Engineer: What surface does this minibinder cover on its target, a RES domain-containing protein from Burkholderiales?

Analyst: Mostly the C-terminal stretch of strand, loop, helix and tail, plus a patch on an earlier helix. All structures and effects here are computed predictions, not measurements.

Engineer: The target sequence is MKLAELEHAPDFILPAPSILYRVQRLQSRRSSVAVGPLRIPPRGLLVNRFDLANDEVAYFAESSEAAVYETLARREATSLSMSTVASRGLLTLQTTAPLRLLDLRFHAGAWPVLQSLRYRETQELAGEARDAGFGGIFYRSAQQYGSDCVVLFGTQAMRCVRLITRLPLVNASGALHRAAADAIRGARVPLTP

The starting binder is MTLREKAKELYEKVESGEVKFEDLTEDEQILYLAKKYDPKNPGEDYLSFDEFSEKFDVNDPNL

Here is the predicted structure of the unmutated complex.
């Protein structure tokens, strides 16, 4: 999908400070790229909605629950193992500089592709947004209706995010985090060990 | 019998191999997990056993 097809593609300045949430592995994979507190996939995998061929991207949600829906309690999941949940942590993050984002929050009505699994289309749009000088995209979650998500392009934008807290989704005592419990209940995803 | 006592019974049966997790009812599966993830001291951001059981709608030990 081309950026020009968004007849009035608005930009939005995400102010500092803004609070963002991310669920990520407690123990990163060997191929992970480290940017401050973030552990992200290497560039060029092209497996996620707004991935870039030639730069890293990082995904965030507006709430802790949305971050769990986006990563674990997904609409397409047939089950979720508690071992998988226990391998993840919740990052609460704060922006340290304003970020210029392509604002897609209100375009999914005319462009259902923006919330679809046709990732070649949304990845093309992400590449054009980056080339147009956007630092990322502001968009509606495809996993939790009405919640907002942010994707940031490249390590420069990612360095404008600092860690507030990092909490495991299952703590040392074995307790489940409330955000994970709320998302699992809302998704009705069957739990396994 | 209490919910905790039932959950302990289910946990021991599954861990011993007497019963398979997948052969439990949905409510029994939740009680097994509530016991497996039963914190001694959960803290403010985490669920207790009772909160876990209630969150997933298991309140009756006579399942």
């Amino acid at each position: 999908m081309k950026l020009a097809e968004l007849e009035h593609a608005p930009d939005f300045i995400l102010p500092a400070p803004s609070i963002l949430y991310r669920v990520q592995r407690l123990q990163s994979r060997r191929s992970s790229v480290a940017v401050g507190p973030l552990r992200i996939p290497p560039r060029g995998l092209l497996v996620n909605r707004f991935d870039l061929a030639n730069d890293e991207v990082a995904y965030f949600a507006e709430s802790s629950e949305a971050a769990v829906y986006e990563t674990l309690a997904r609409r397409e999941a047939t089950s979720l193992s508690m071992s998988t949940v226990a391998s993840r942590g919740l990052l609460t993050l704060q922006t340290t500089a304003p970020l210029r984002l392509l604002d897609l929050r209100f375009h999914a009505g005319a462009w259902p592709v923006l919330q679809s699994l046709r990732y070649r289309e949304t990845q093309e749009l992400a590449g054009e947004a980056r080339d147009a000088g956007f630092g990322g995209i502001f968009y509606r979650s495809a996993q939790q209706y009405g919640s907002d998500c942010v994707v940031l392009f490249g390590t420069q934008a990612m360095r404008c995010v600092r860690l507030i807290t990092r909490l495991p989704l299952v703590n040392a005592s074995g307790a489940l985090h409330r955000a994970a419990a709320d998302a699992i209940r809302g998704a009705r995803v069957p739990l396994t060990p | 019998m209490t919910l905790r006592e039932k959950a302990k019974e289910l946990y021991e049966k599954v861990e011993s191999g007497e019963v398979k997790f997948e052969d439990l009812t949905e409510d029994e599966q939740i009680l097994y997990l509530a016991k497996k993830y039963d914190p001694k001291n959960p803290g403010e951001d985490y669920l207790s056993f009772d909160e876990f059981s209630e969150k997933f709608d298991v309140n009756d030990p006579n399942l």

Substitutions are always in the binder, and each variant faces the incumbent, the best design so far. P39 rests on target S173 and A175. Y46 hydrogen-bonds to the target's P168 backbone and lies against N171 and A175 through H177. Tighter or looser binding after P39G with Y46H?

Analyst: Much looser, by prediction, with no reliable placement. Glycine may slacken the loop and histidine may cover too little, but their effects are inseparable.

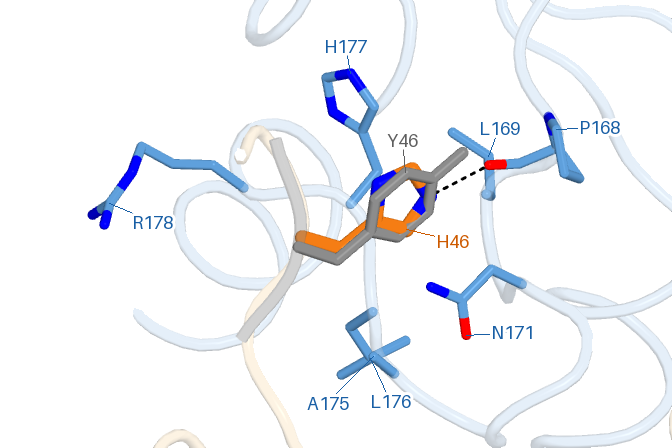
Y46H near target P168, N171 and A175 through R178, with the old side chain gray, the new orange and the target blue. Throughout, dashed lines are the polar contacts of just the one model drawn; the text counts only contacts that most of the models share.

Engineer: F21 touches target T192 and P193. K55 contacts target A181 and R185 and forms a salt bridge with D182. Is F21L with K55E harmful or helpful?

Analyst: Very harmful, apparently: the model finds no trustworthy arrangement. Glutamate could repel target D182, though F21L may suffice to explain it.

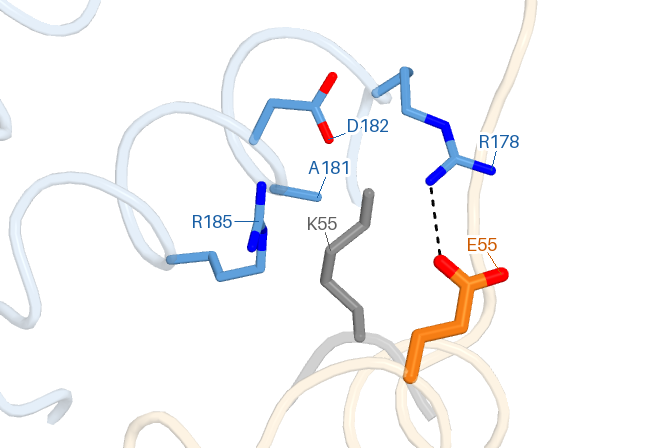
K55E beside target A181, D182 and R185.

Engineer: Would F21L alone, replacing that ring against target T192 and P193, help or hurt?

Analyst: Hurt badly, with the predicted placement again uncertain. Leucine probably cannot match a flat ring stacked against proline.

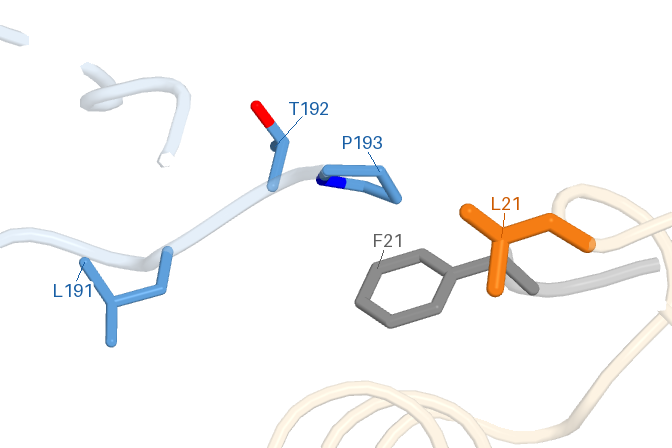
F21L, overlaid on the earlier pose, near target L191, T192 and P193.

Engineer: S53, in helix 3, has no consistent target contact. Tighter or looser after S53L?

Analyst: Tighter, as modelled, making this the incumbent. L53 has no lasting contact either, but binder F56 now reaches target L176. Leucine favors helices more than serine does, so it may steady this one.

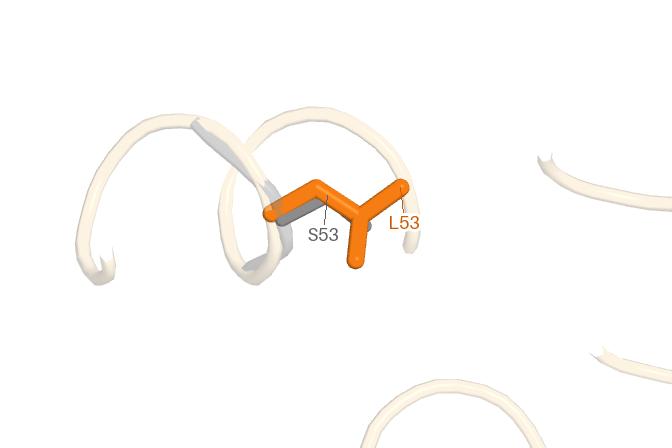
S53L, with no target residue close enough to draw.

Engineer: In helix 2, K36 grazes target P193, while Y37 lies against target M82, V170 and G174. Is K36R with Y37F harmful or helpful?

Analyst: Very harmful, the prediction says. F37 keeps those partners and adds target L176, while R36 skims target M82 and G174. However, binder L33 loses target P193, F56 loses target L176, and P42 loses its backbone hydrogen bond to target N171. The interface seems to shift, through either substitution or both.

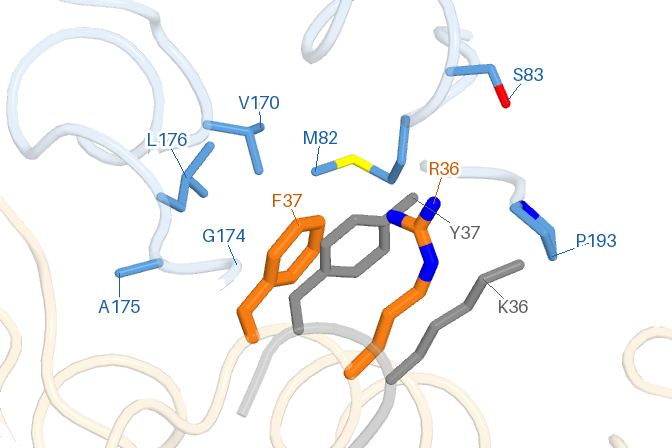
Y37F and K36R near target M82, V170, G174, L176 and P193.

Engineer: L47 pairs backbones with target L176 and touches R178 and A181. Would L47K help or hurt?

Analyst: Hurt greatly, leaving no dependable predicted complex. Lysine could make the same backbone bond, so the likely trouble is its charge in a nonpolar contact near target R178.

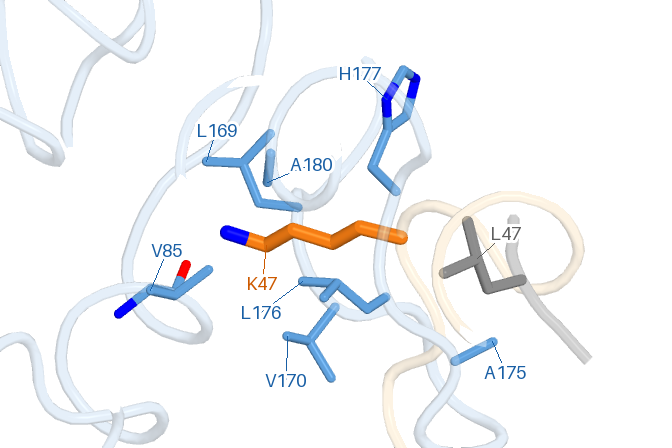
L47K, overlaid on the earlier pose, near target V170, L176 and H177.

Engineer: E44's backbone bonds to target R178, and K55 meets target A181, D182 and R185. Tighter or looser after E44D with K55W?

Analyst: Far looser, by prediction, with the placement unresolved. Tryptophan cannot keep the salt bridge to target D182, but the shorter aspartate might also disturb the loop.

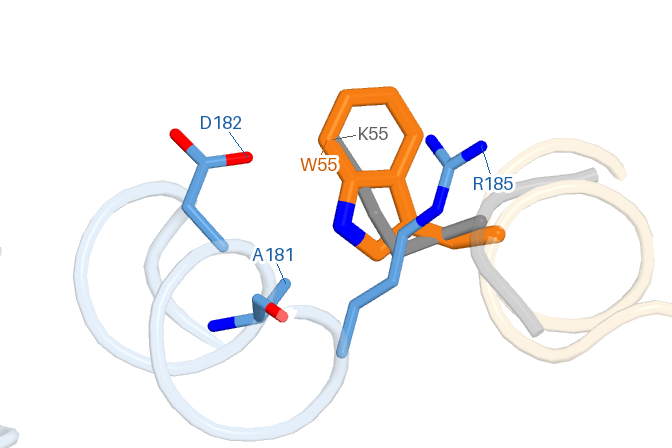
K55W beside target A181, D182 and R185.

Engineer: E51 forms a salt bridge with target R178. Is E51L harmful or helpful?

Analyst: Very harmful, in the model. Leucine only brushes that arginine, and binder L33 loses target P193. The charge pair appears important.

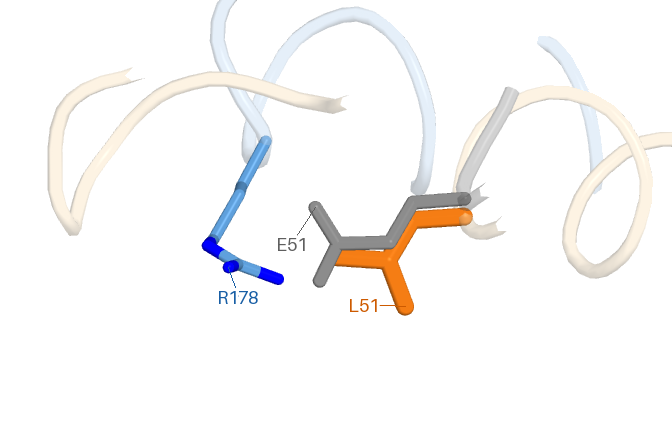
E51L beside target R178.

Engineer: Y46 and L47 together span target P168, N171, A175 through R178, and A181. Would Y46R with L47M help or hurt?

Analyst: Hurt severely, with no credible predicted fit. Two flexible side chains may brace this loop poorly, though neither can be blamed alone.

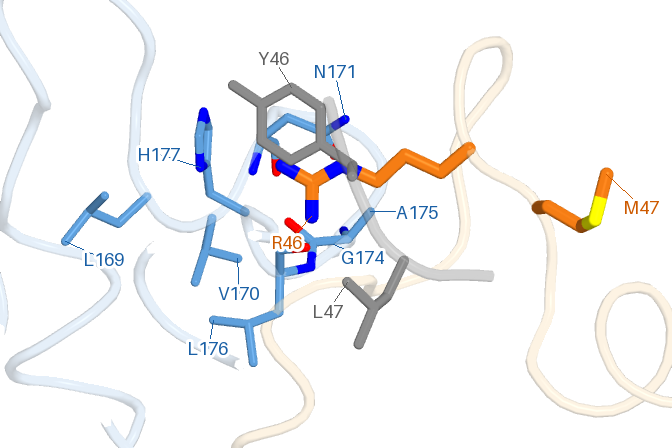
Y46R and L47M, overlaid on the earlier pose, near target N171, A175, L176 and H177.

Engineer: With L53 present, F21 still touches target T192 and P193. Tighter or looser after F21L now?

Analyst: Still predicted far looser, without a settled placement. The gain from L53 apparently cannot cover the ring's loss.

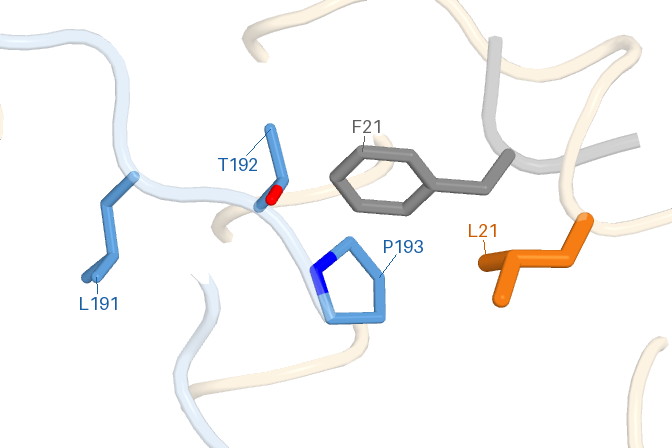
F21L beside target L191, T192 and P193.

Engineer: Y46 lies along target N171 and A175 through H177, hydrogen-bonding to P168 and R178. Is Y46S harmful or helpful?

Analyst: Very harmful, apparently, as the model cannot place the binder reliably. Serine keeps a hydroxyl but presumably lacks tyrosine's reach and broad surface.

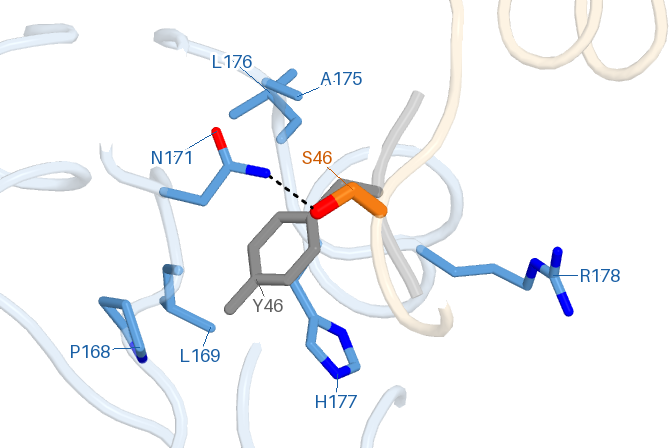
Y46S near target P168, N171 and A175 through R178.

Engineer: In helix 2, Q29 has no regular target contact, and L33 touches target L191 and P193. Would Q29R with L33I help or hurt?

Analyst: Help, by prediction, so both join L53 in the incumbent. I33 meets target M82, L191 and T192, binder K36 settles against target P193, and R29 finds no steady partner. Isoleucine's branching may suit this nonpolar patch, but arginine could contribute indirectly.

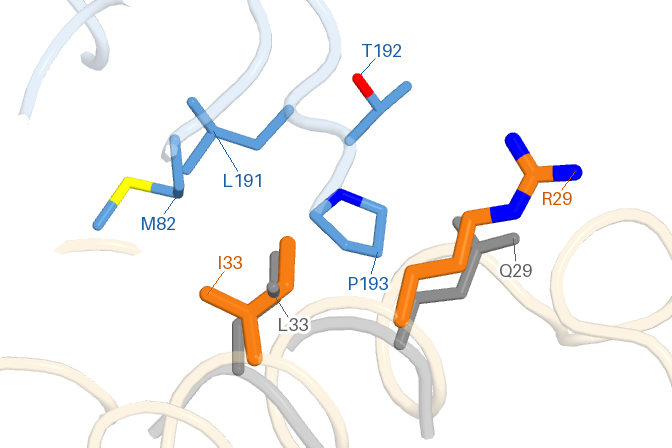
L33I and Q29R near target M82, L191, T192 and P193.

Engineer: Y32 now rests on target P193. Tighter or looser after Y32M?

Analyst: Looser, as computed, though less drastically than the earlier losses. Methionine still touches that proline, but a ring probably fits it better.

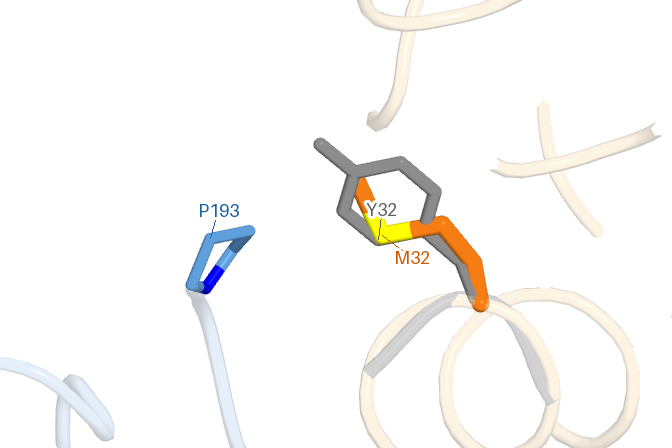
Y32M beside target P193.

Engineer: F21 covers target T192 and P193, while Y46 bonds to target P168 and lines the following loop. Is F21R with Y46M harmful or helpful?

Analyst: Very harmful, the model suggests. R21 scarcely reaches target P193. M46 keeps the loop contacts and gains a backbone bond to target R178, but loses the bond to P168. Elsewhere, binder R29, I33 and F52 gain contacts with the target's tail, while K36, E44 and D45 lose contacts. Losing both rings probably outweighs the gains.

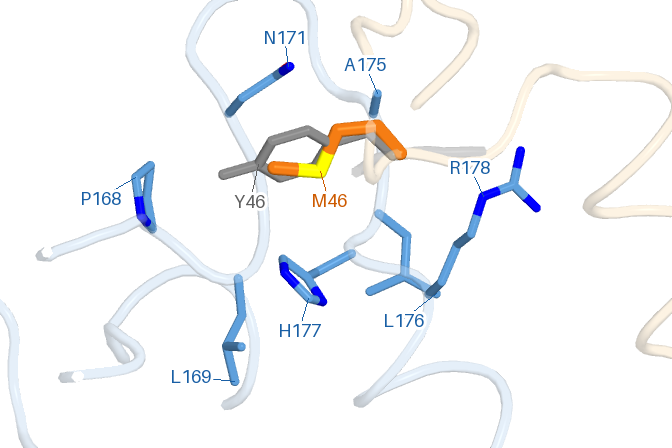
Y46M near target P168, N171 and A175 through R178.

Engineer: F21 touches target T192 and P193, and I33 touches target M82, L191 and T192. Would F21Y with I33V help or hurt?

Analyst: Hurt greatly, by prediction. Y21 keeps target P193 and hydrogen-bonds to the L191 backbone, but loses T192. V33 retains only target M82. Valine may be too short, or the added hydroxyl may displace the ring.

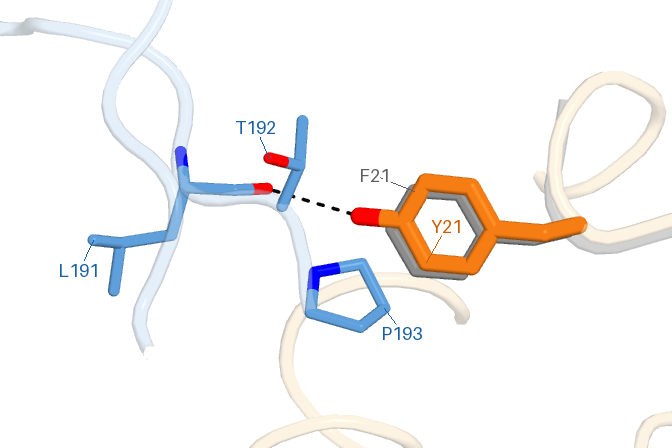
F21Y beside target L191, T192 and P193.

Engineer: N41 lightly brushes target S173, and E51 pairs with target R178. Tighter or looser after N41Y with E51Y?

Analyst: Much looser in prediction, with no convincing placement. The missing charge pair could explain it, as with E51L, leaving N41Y's own effect unknown.

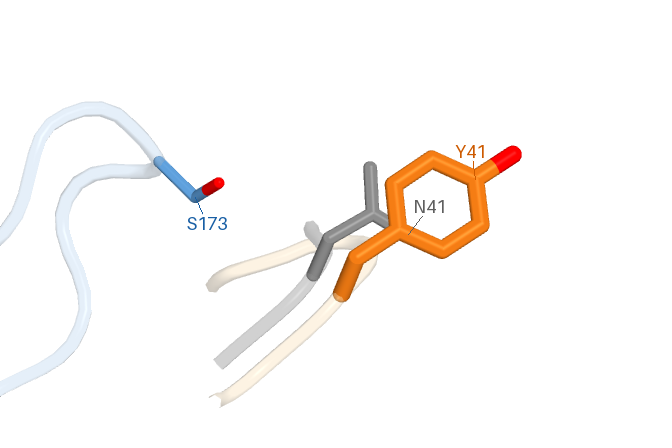
N41Y beside target S173.

Engineer: Which design comes out best?

Analyst: The one carrying Q29R, L33I and S53L, predicted to bind far better than the start, with a confidently modelled interface.

Its sequence is MTLREKAKELYEKVESGEVKFEDLTEDERILYIAKKYDPKNPGEDYLSFDEFLEKFDVNDPNL

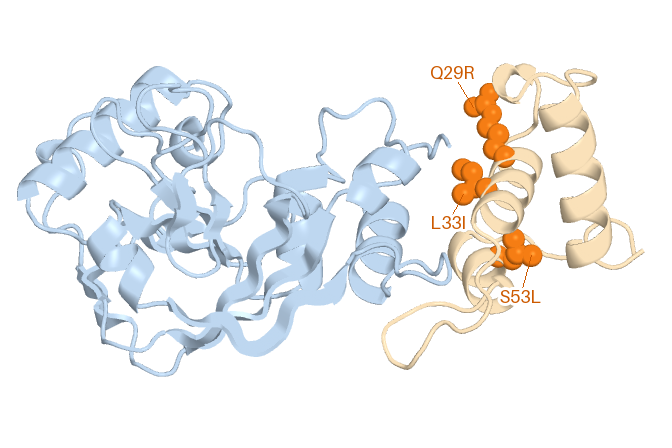
The final complex, with the target pale blue, the binder pale orange and the changed side chains as orange spheres.

Engineer: So what does this target want from a binder?

Analyst: The predictions favor nonpolar cover for the target's tail and M82, from binder F21, Y32, I33 and Y37, with rings against target P193. They favor backbone pairing from binder D45 and L47 to target R178 and L176, with tyrosine at binder position 46 and leucine at 47. Along the target's helix, binder E51 pairs with R178, K55 pairs with D182, and F56 supplies hydrophobic contact, perhaps supported by L53. K55 changes only alongside other substitutions, so its importance is less certain. Avoid replacing the rings with small or flexible side chains, putting lysine at binder position 47, or removing the negative charge at 51.